Biochemist: What surface does this nanobody cover on its target, a transcriptional regulator from Halorubellus? Here are the sequences, with the nanobody numbered sequentially along its chain.

Target: MSPDVSDLSLEKRVVLLGLASLEAEDGTPAHAPRVRRSCSERVAPHSEAVVGTLDEATVARALNELDASGHVDRVTPDTTSAVGKGRPEFALAAPTDAALSALGDDDALADAVDAVRDAT

Starting binder: QVQLQESGGGLVQAGESLRLSCAASGGTSSINVMGWFRQAPGKEREFVASIRLSTGSSYAMDFVKGRFTISRDNSKNTLYLQMNSLKPEDTAVYYCAAGRGYARSGPAEKYDYWGQGTQVTVSS

Backbone model:
Amino acid sequence: MSPDVSDLSLEKRVVLLGLASLEAEDGTPAHAPRVRRSCSERVAPHSEAVVGTLDEATVARALNELDASGHVDRVTPDTTSAVGKGRPEFALAAPTDAALSALGDDDALADAVDAVRDAT
Amino acid sequence: QVQLQESGGGLVQAGESLRLSCAASGGTSSINVMGWFRQAPGKEREFVASIRLSTGSSYAMDFVKGRFTISRDNSKNTLYLQMNSLKPEDTAVYYCAAGRGYARSGPAEKYDYWGQGTQVTVSS
């Protein structure tokens, strides 16, 4: 059964797809700047509804909210020092293909999802 | 080369429990995800549950959620699947799989290493 993304805002769905694109290429866990770059480079070109204006603070907030709602896992390498300087990193909670299927049901993102699948 | 060996399958009655084990050996430091798949006769292999080894974060599909629990014994490189309240539709060959990437993937071709499988048969 695919994860339920129907209650997520478009911003959160875009961020989730940007993370899924990275994970499909074994690029997770990823921090917010890398996810932002994925959104601008891999999602926005394939969706007219997506504007290329997501800033890093918006992406970071979306990732934390997605973690809180169970759509992503916050993943911190065990080598993080006791002084705690590592940035939060994230990976999908669900299997990549289940997340892509759920996101692809949204007409606004369907072409972007197809592009992510074709690239893998 | 990583090798995976499942055990613990068998024939049980509906409502009973089984615990599957998967022993991992050989070069396991490169593995980031381990999980269980199952395949009933004439059907495609389907993803059941996985665990990320670095964090212990687990995910299980809704059709087994609340009945199956995935876990790992870090000291023994052993993955477990505790299967409770078994139903006839759980009858399948169960496979242990491992991947070097962080992705949990439903498509079986995304996993690098596989066990031979262990049969679970649940009679009514």

Structural biologist: It covers the target's strand residues D73, V75 and L92, the A93 to P95 loop, and T96 and D97 in the following helix. The patch extends to E23, T28, P29 and M1, mixing acidic groups, accessible backbone and small nonpolar surfaces. Every structure and outcome here is computed, with effects derived by comparing predicted interfaces rather than by measurement.

Biochemist: Would the binder bind better or worse after S57T?

Structural biologist: Worse, the prediction says. The binder's S57, in CDR2, hydrogen-bonds to the target's D73. Threonine keeps the hydroxyl and adds a methyl, yet this candidate has no reliable placement on the target. The contacts don't explain why.

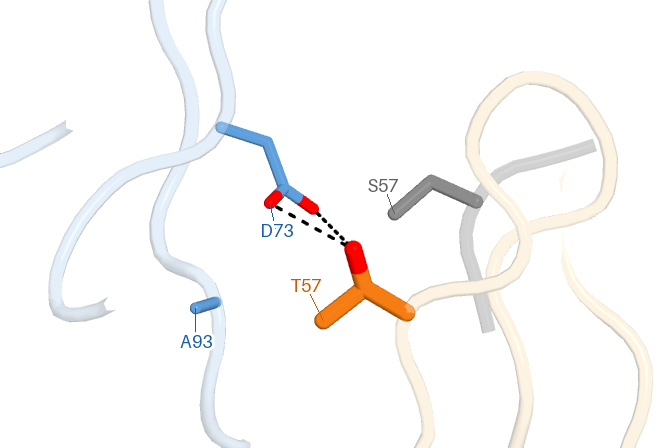
S57T near target D73 and A93, with the old side chain gray, the new one orange and target residues blue. Throughout, dashed lines are the polar contacts of just the one model drawn; the discussion ignores those that don't recur across predictions.

Biochemist: Should I expect R52K/Y59F/R104Q to boost binding?

Structural biologist: No, expect a decline. In CDR2, R52 forms salt bridges with the target's E23 and D73 and hydrogen-bonds to its L92 backbone, while Y59 lies against target A93 to P95. R104, in CDR3, also pairs with D73. The candidate has no dependable binding arrangement. Losing the arginines' branched hydrogen-bonding groups may matter, but no single edit can be blamed.

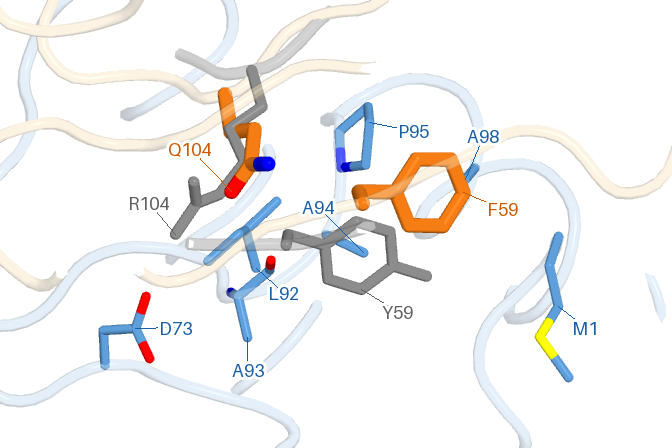
R104Q and Y59F, with target D73 and L92 to P95.

Biochemist: I'm deciding whether to order G101R. Does it bind better or worse than the current lead?

Structural biologist: Worse; predicted binding drops. G101, in CDR3, has no consistent contact with the target. Arginine brings positive charge toward an acidic region, but no clear complex emerges. This version of the loop may not accommodate it.

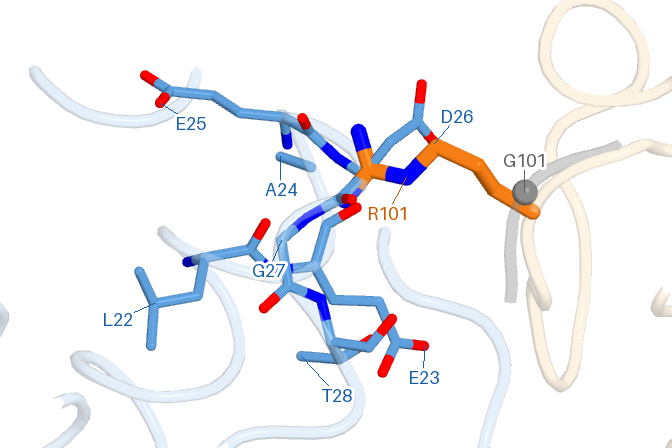
G101R laid onto the earlier design's pose, near target L22 to T28.

Biochemist: Weaker or stronger with A103M?

Structural biologist: Weaker, as modelled. The CDR3 residue A103 rests against the target's E23, and with methionine the binder's placement becomes uncertain. I infer that a long nonpolar side chain fits poorly where a methyl sat beside an acidic residue.

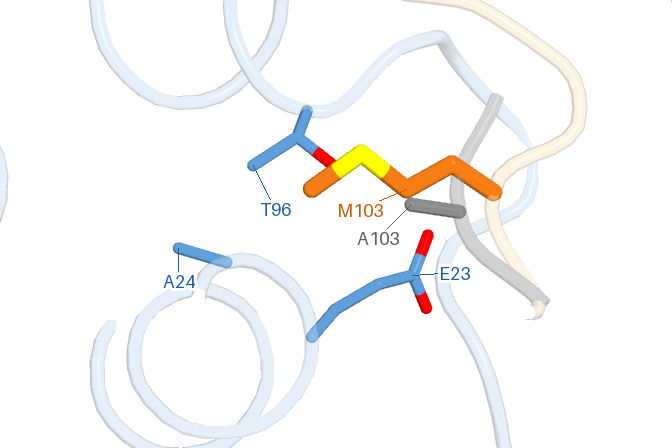
A103M laid onto the earlier design's pose, near target E23, A24 and T96.

Biochemist: Does R104A give the target a stronger partner?

Structural biologist: No, a weaker one is predicted. Besides its salt bridge to target D73, R104 hydrogen-bonds to the A93 backbone, leans on A93 and P95, and pairs backbone to backbone with T96. The alanine candidate finds no convincing fit, perhaps because nothing here makes up for the lost side chain.

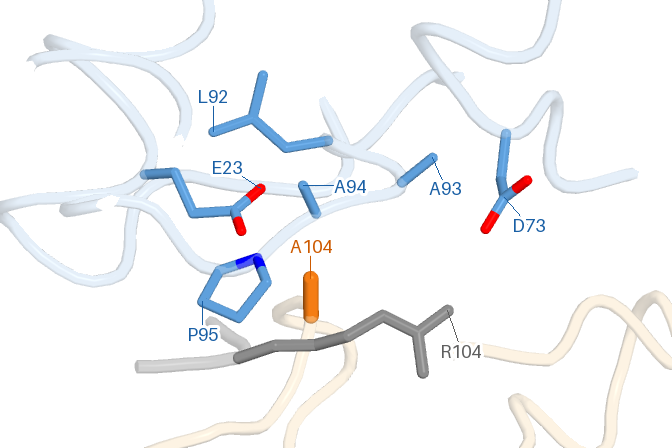
R104A, with target E23, D73 and L92 to P95.

Biochemist: Is binding enhanced by R52G?

Structural biologist: No, it is computed to diminish, and the docking becomes unreliable. Glycine removes the side chain that reaches the target's E23, D73 and L92 backbone. Arginine probably suits this spot because it both balances acidic charge and donates hydrogen bonds.

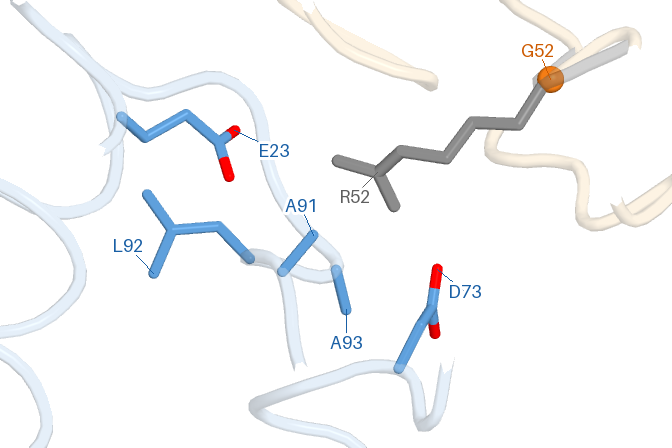
R52G laid onto the earlier design's pose, near target E23, D73 and L92.

Biochemist: Would binding be better or worse after R104N?

Structural biologist: Neither; it should be similar. Asparagine keeps the hydrogen bond to the target's A93 backbone but gives up arginine's other contacts, and binder G106 loses its bond to target D97. Meanwhile, binder T55 gains a hydrogen bond to D73, and Y59 reaches target M1 and A98. These gains may offset the losses, suggesting the salt bridge from 104 is replaceable. The starting design remains the current lead.

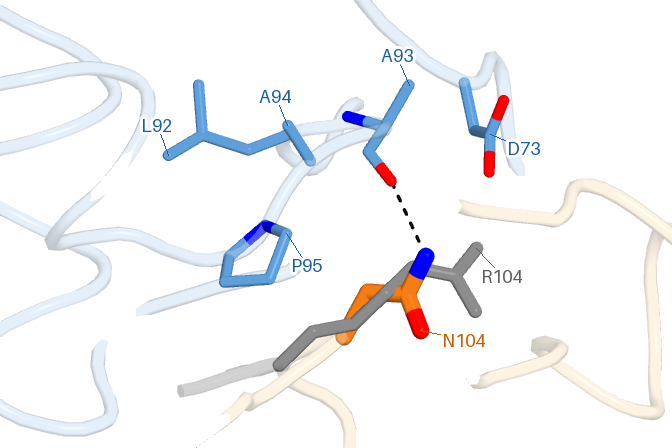
R104N, with target D73 and L92 to P95.

Biochemist: Should I expect a boost from G106P?

Structural biologist: No, a decline is likely. G106, in CDR3, hydrogen-bonds through its backbone to the target's D97, and the proline candidate has no trustworthy placement. Proline lacks a backbone NH and restricts the loop, either of which could disturb that bond.

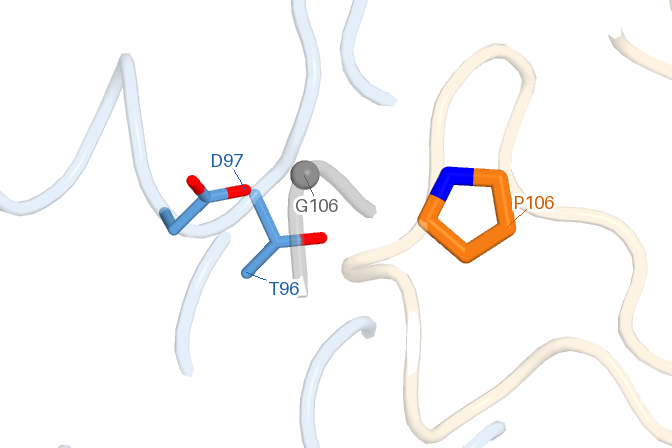
G106P laid onto the earlier design's pose, near target T96 and D97.

Biochemist: If I order Y59V, does it bind better or worse than the current lead?

Structural biologist: Worse, by prediction, with no well-defined complex. The binder's Y59 spreads its ring across target A93, A94 and P95. Aromatic faces often pair well with proline, and valine is probably too short to cover this surface.

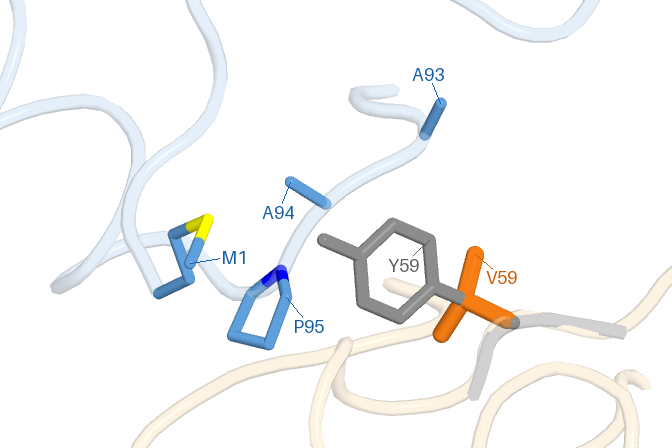
Y59V laid onto the earlier design's pose, near target M1 and A93 to P95.

Biochemist: Weaker or stronger with S57T/R104A/G106T?

Structural biologist: Stronger in the prediction, and this becomes the current lead. T57 keeps the hydrogen bond to target D73 and adds close contact with D73 and A93. A104 loses the salt bridge and the A93 contacts, but still touches P95 and pairs with the T96 backbone. T106 retains the backbone bond to D97, adds a side-chain hydrogen bond to it, and nestles against P95 and D97. Elsewhere, binder T55 bonds to D73 and Y102 meets target A91.

S57T and R104A each fare worse alone, so context matters. Perhaps the threonines supply what arginine leaves behind, but G106T has no separate comparison, and the credit belongs to the combination.

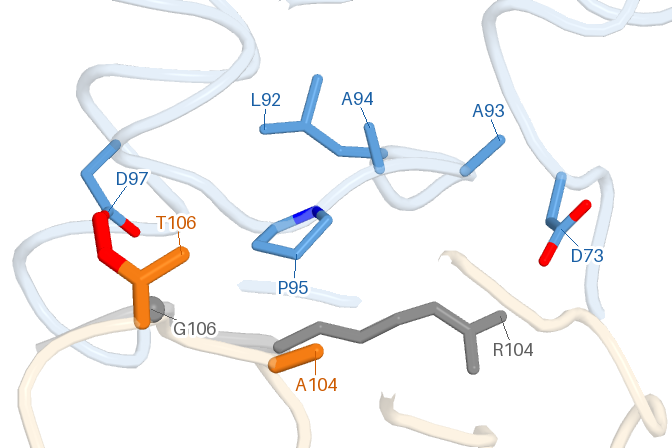
R104A and G106T, with target D73, A93, P95 and D97.

Biochemist: Does T57N make a stronger partner than the current lead?

Structural biologist: No, a far weaker one is expected, with no reliable fit. T57 offers target D73 a hydroxyl while sitting snugly against D73 and A93. Asparagine can also hydrogen-bond, but its longer reach and flat amide may suit that space poorly.

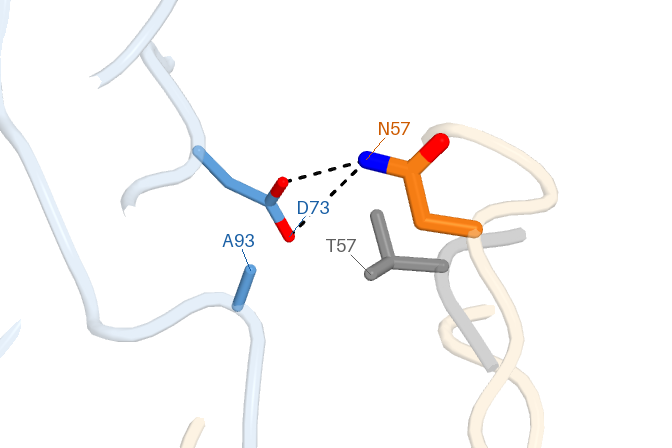
T57N, with target D73 and A93.

Biochemist: Is binding enhanced by S105Y?

Structural biologist: No, it is greatly diminished in the prediction. S105, in CDR3, only grazes the target's P95 and D97, and with tyrosine the complex is left unresolved. A bulky ring may disrupt the neighbouring contacts of binder A104 and T106, so a light contact need not mean spare room.

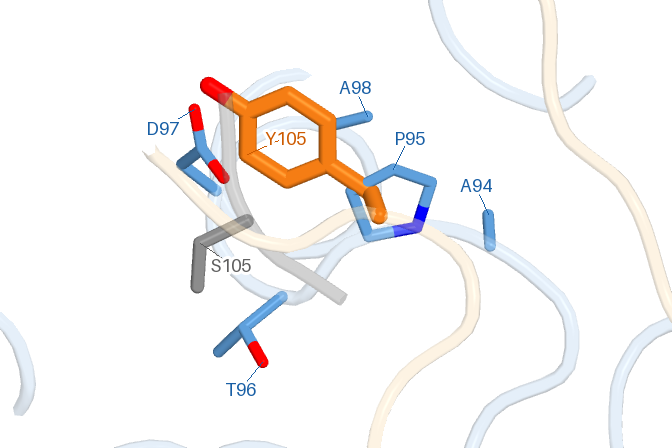
S105Y laid onto the earlier design's pose, near target A94 to A98.

Biochemist: Better or worse after Y59A/Y102F/S105V?

Structural biologist: Far worse, apparently, and no credible arrangement is predicted. In the current lead, Y59 hydrogen-bonds to the target's M1 backbone and covers A94, P95 and A98. Y102, in CDR3, rests on target P29 and A91. The edits remove the first ring, take the hydroxyl off the second and put a branched side chain at 105. Losing the ring at 59 is a plausible cause, but the effects can't be separated.

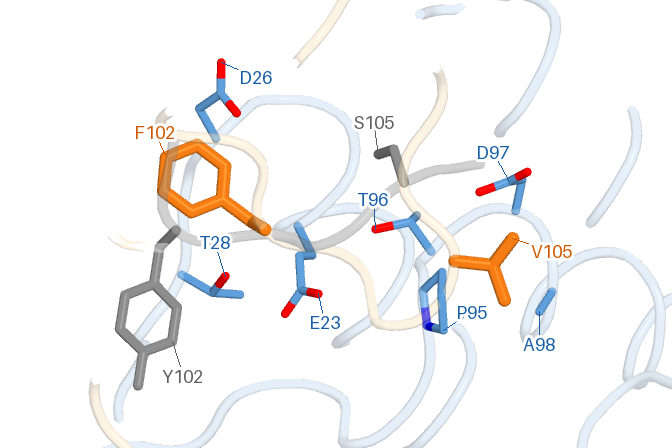
Y102F and S105V laid onto the earlier design's pose, near target E23, D26, T28 and P95 to A98.

Biochemist: Should I expect G99S to boost binding?

Structural biologist: Yes, a boost is likely, and it joins the current lead. Neither glycine nor serine at this CDR3 position touches the target consistently. Binder A104 even loses its backbone bond to target T96, and T106 its packing against D97, so the contacts don't explain the gain. Serine might restrain the loop usefully, but that is conjecture.

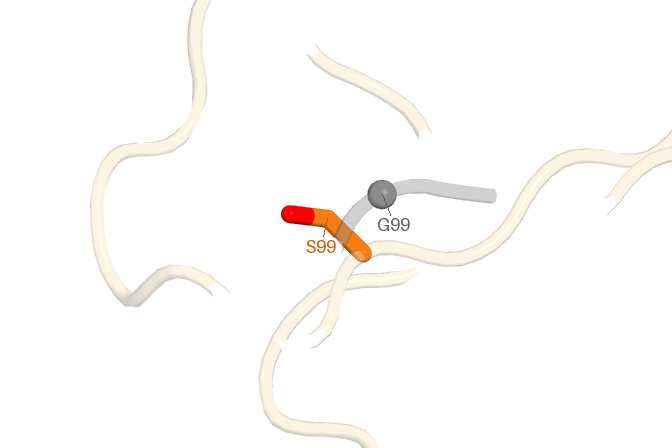
G99S, with no target residue close enough to be drawn.

Biochemist: And if I order Y59K, is that better or worse than the current lead?

Structural biologist: Far worse; predicted binding falls sharply and the placement is uncertain. Y59 lies over the target's A94, P95 and A98. Although the target is acidic overall, this spot is nonpolar, and a flexible, charged lysine probably makes a poor substitute for a ring.

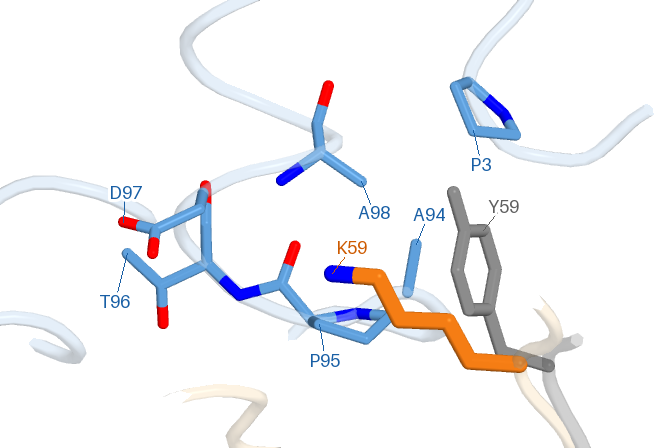
Y59K laid onto the earlier design's pose, near target P3 and A94 to A98.

Biochemist: Weaker or stronger with Y59H?

Structural biologist: Weaker, as computed, though the complex stays defined. Histidine hydrogen-bonds to the backbone of target A93 and A94 and lies against A93 to P95, but loses tyrosine's contact with A98. The new bonds apparently don't compensate for a smaller, more polar ring.

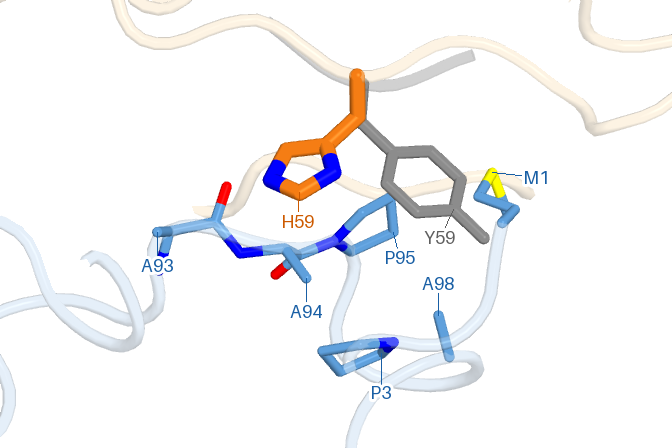
Y59H, with target A93, A94, P95 and A98.

Biochemist: Does G101R, made on the current lead, give a stronger partner?

Structural biologist: Yes, a stronger one is predicted, and it is carried forward. Where glycine had no lasting contact, R101 forms a salt bridge with the target's D26. Binder K110 loses its own bridge to D26, while A104 regains the backbone bond to target T96. The same edit fares worse in the starting design, so I infer that the intervening edits let CDR3 present arginine to this acidic loop.

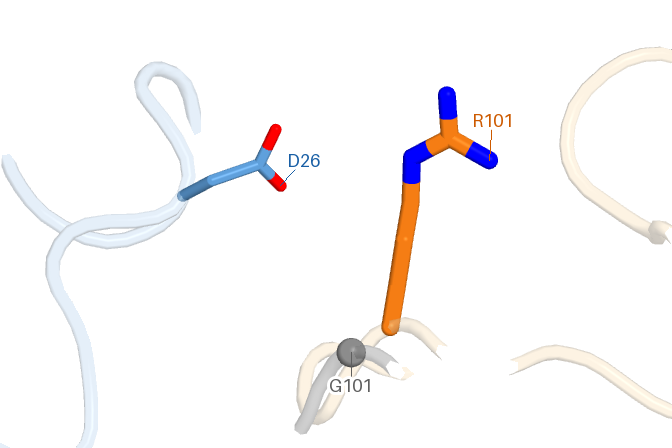
G101R, with target D26.

Biochemist: Is binding enhanced by Y59F?

Structural biologist: No, it is predicted to be essentially unaltered, so tyrosine stays. Phenylalanine keeps Y59's contacts with target S2, A94, P95 and A98 and adds P3, while binder D62 gains a hydrogen bond to the M1 backbone. The ring seems to matter more than its hydroxyl.

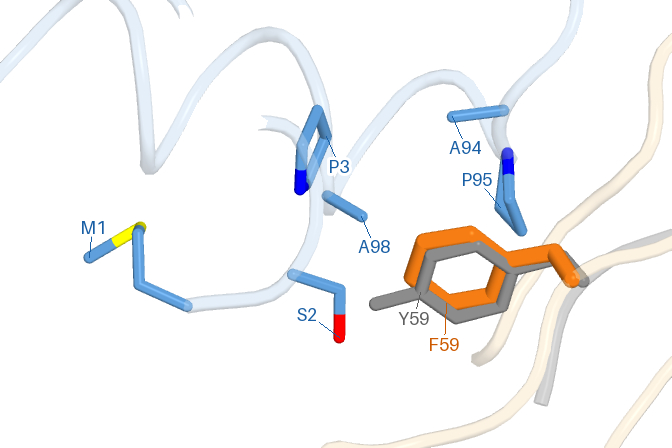
Y59F, with target M1 to P3, A94, P95 and A98.

Biochemist: Which design comes out best overall?

Structural biologist: The one carrying S57T/G99S/G101R/R104A/G106T. It is predicted to bind far better than the start, with a confidently modelled interface.

Final binder: QVQLQESGGGLVQAGESLRLSCAASGGTSSINVMGWFRQAPGKEREFVASIRLSTGTSYAMDFVKGRFTISRDNSKNTLYLQMNSLKPEDTAVYYCAASRRYAASTPAEKYDYWGQGTQVTVSS

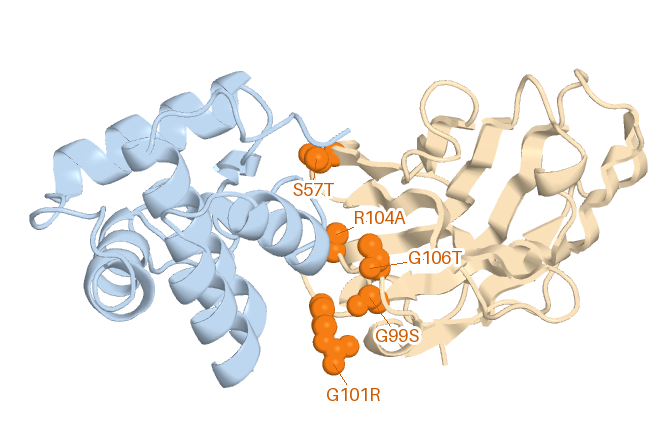
The final complex, with the target pale blue, the binder pale orange and side chains that differ from the start as orange spheres.

Biochemist: So what does this target want from a binder?

Structural biologist: The predictions favor well-placed partners for its acidic residues. Target D73 takes a salt bridge from binder R52, which also bonds to the L92 backbone, and hydrogen bonds from T55 and T57. Target D97 takes backbone and side-chain bonds from T106, and D26 pairs with R101.

For the nonpolar surfaces, they favor tyrosine or phenylalanine at binder 59, over target A94, P95 and A98, while Y102 covers target P29 and A91. Small CDR3 residues complete the fit: A103 against target E23, A104 against P95 and the T96 backbone, and S99 away from the interface.

They disfavor removing R52, asparagine at 57, bulk at 103 or 105, proline at 106, and small or charged side chains at 59. T57, R101 and A104 are favored only alongside other edits, so keep that set together with S99 and T106.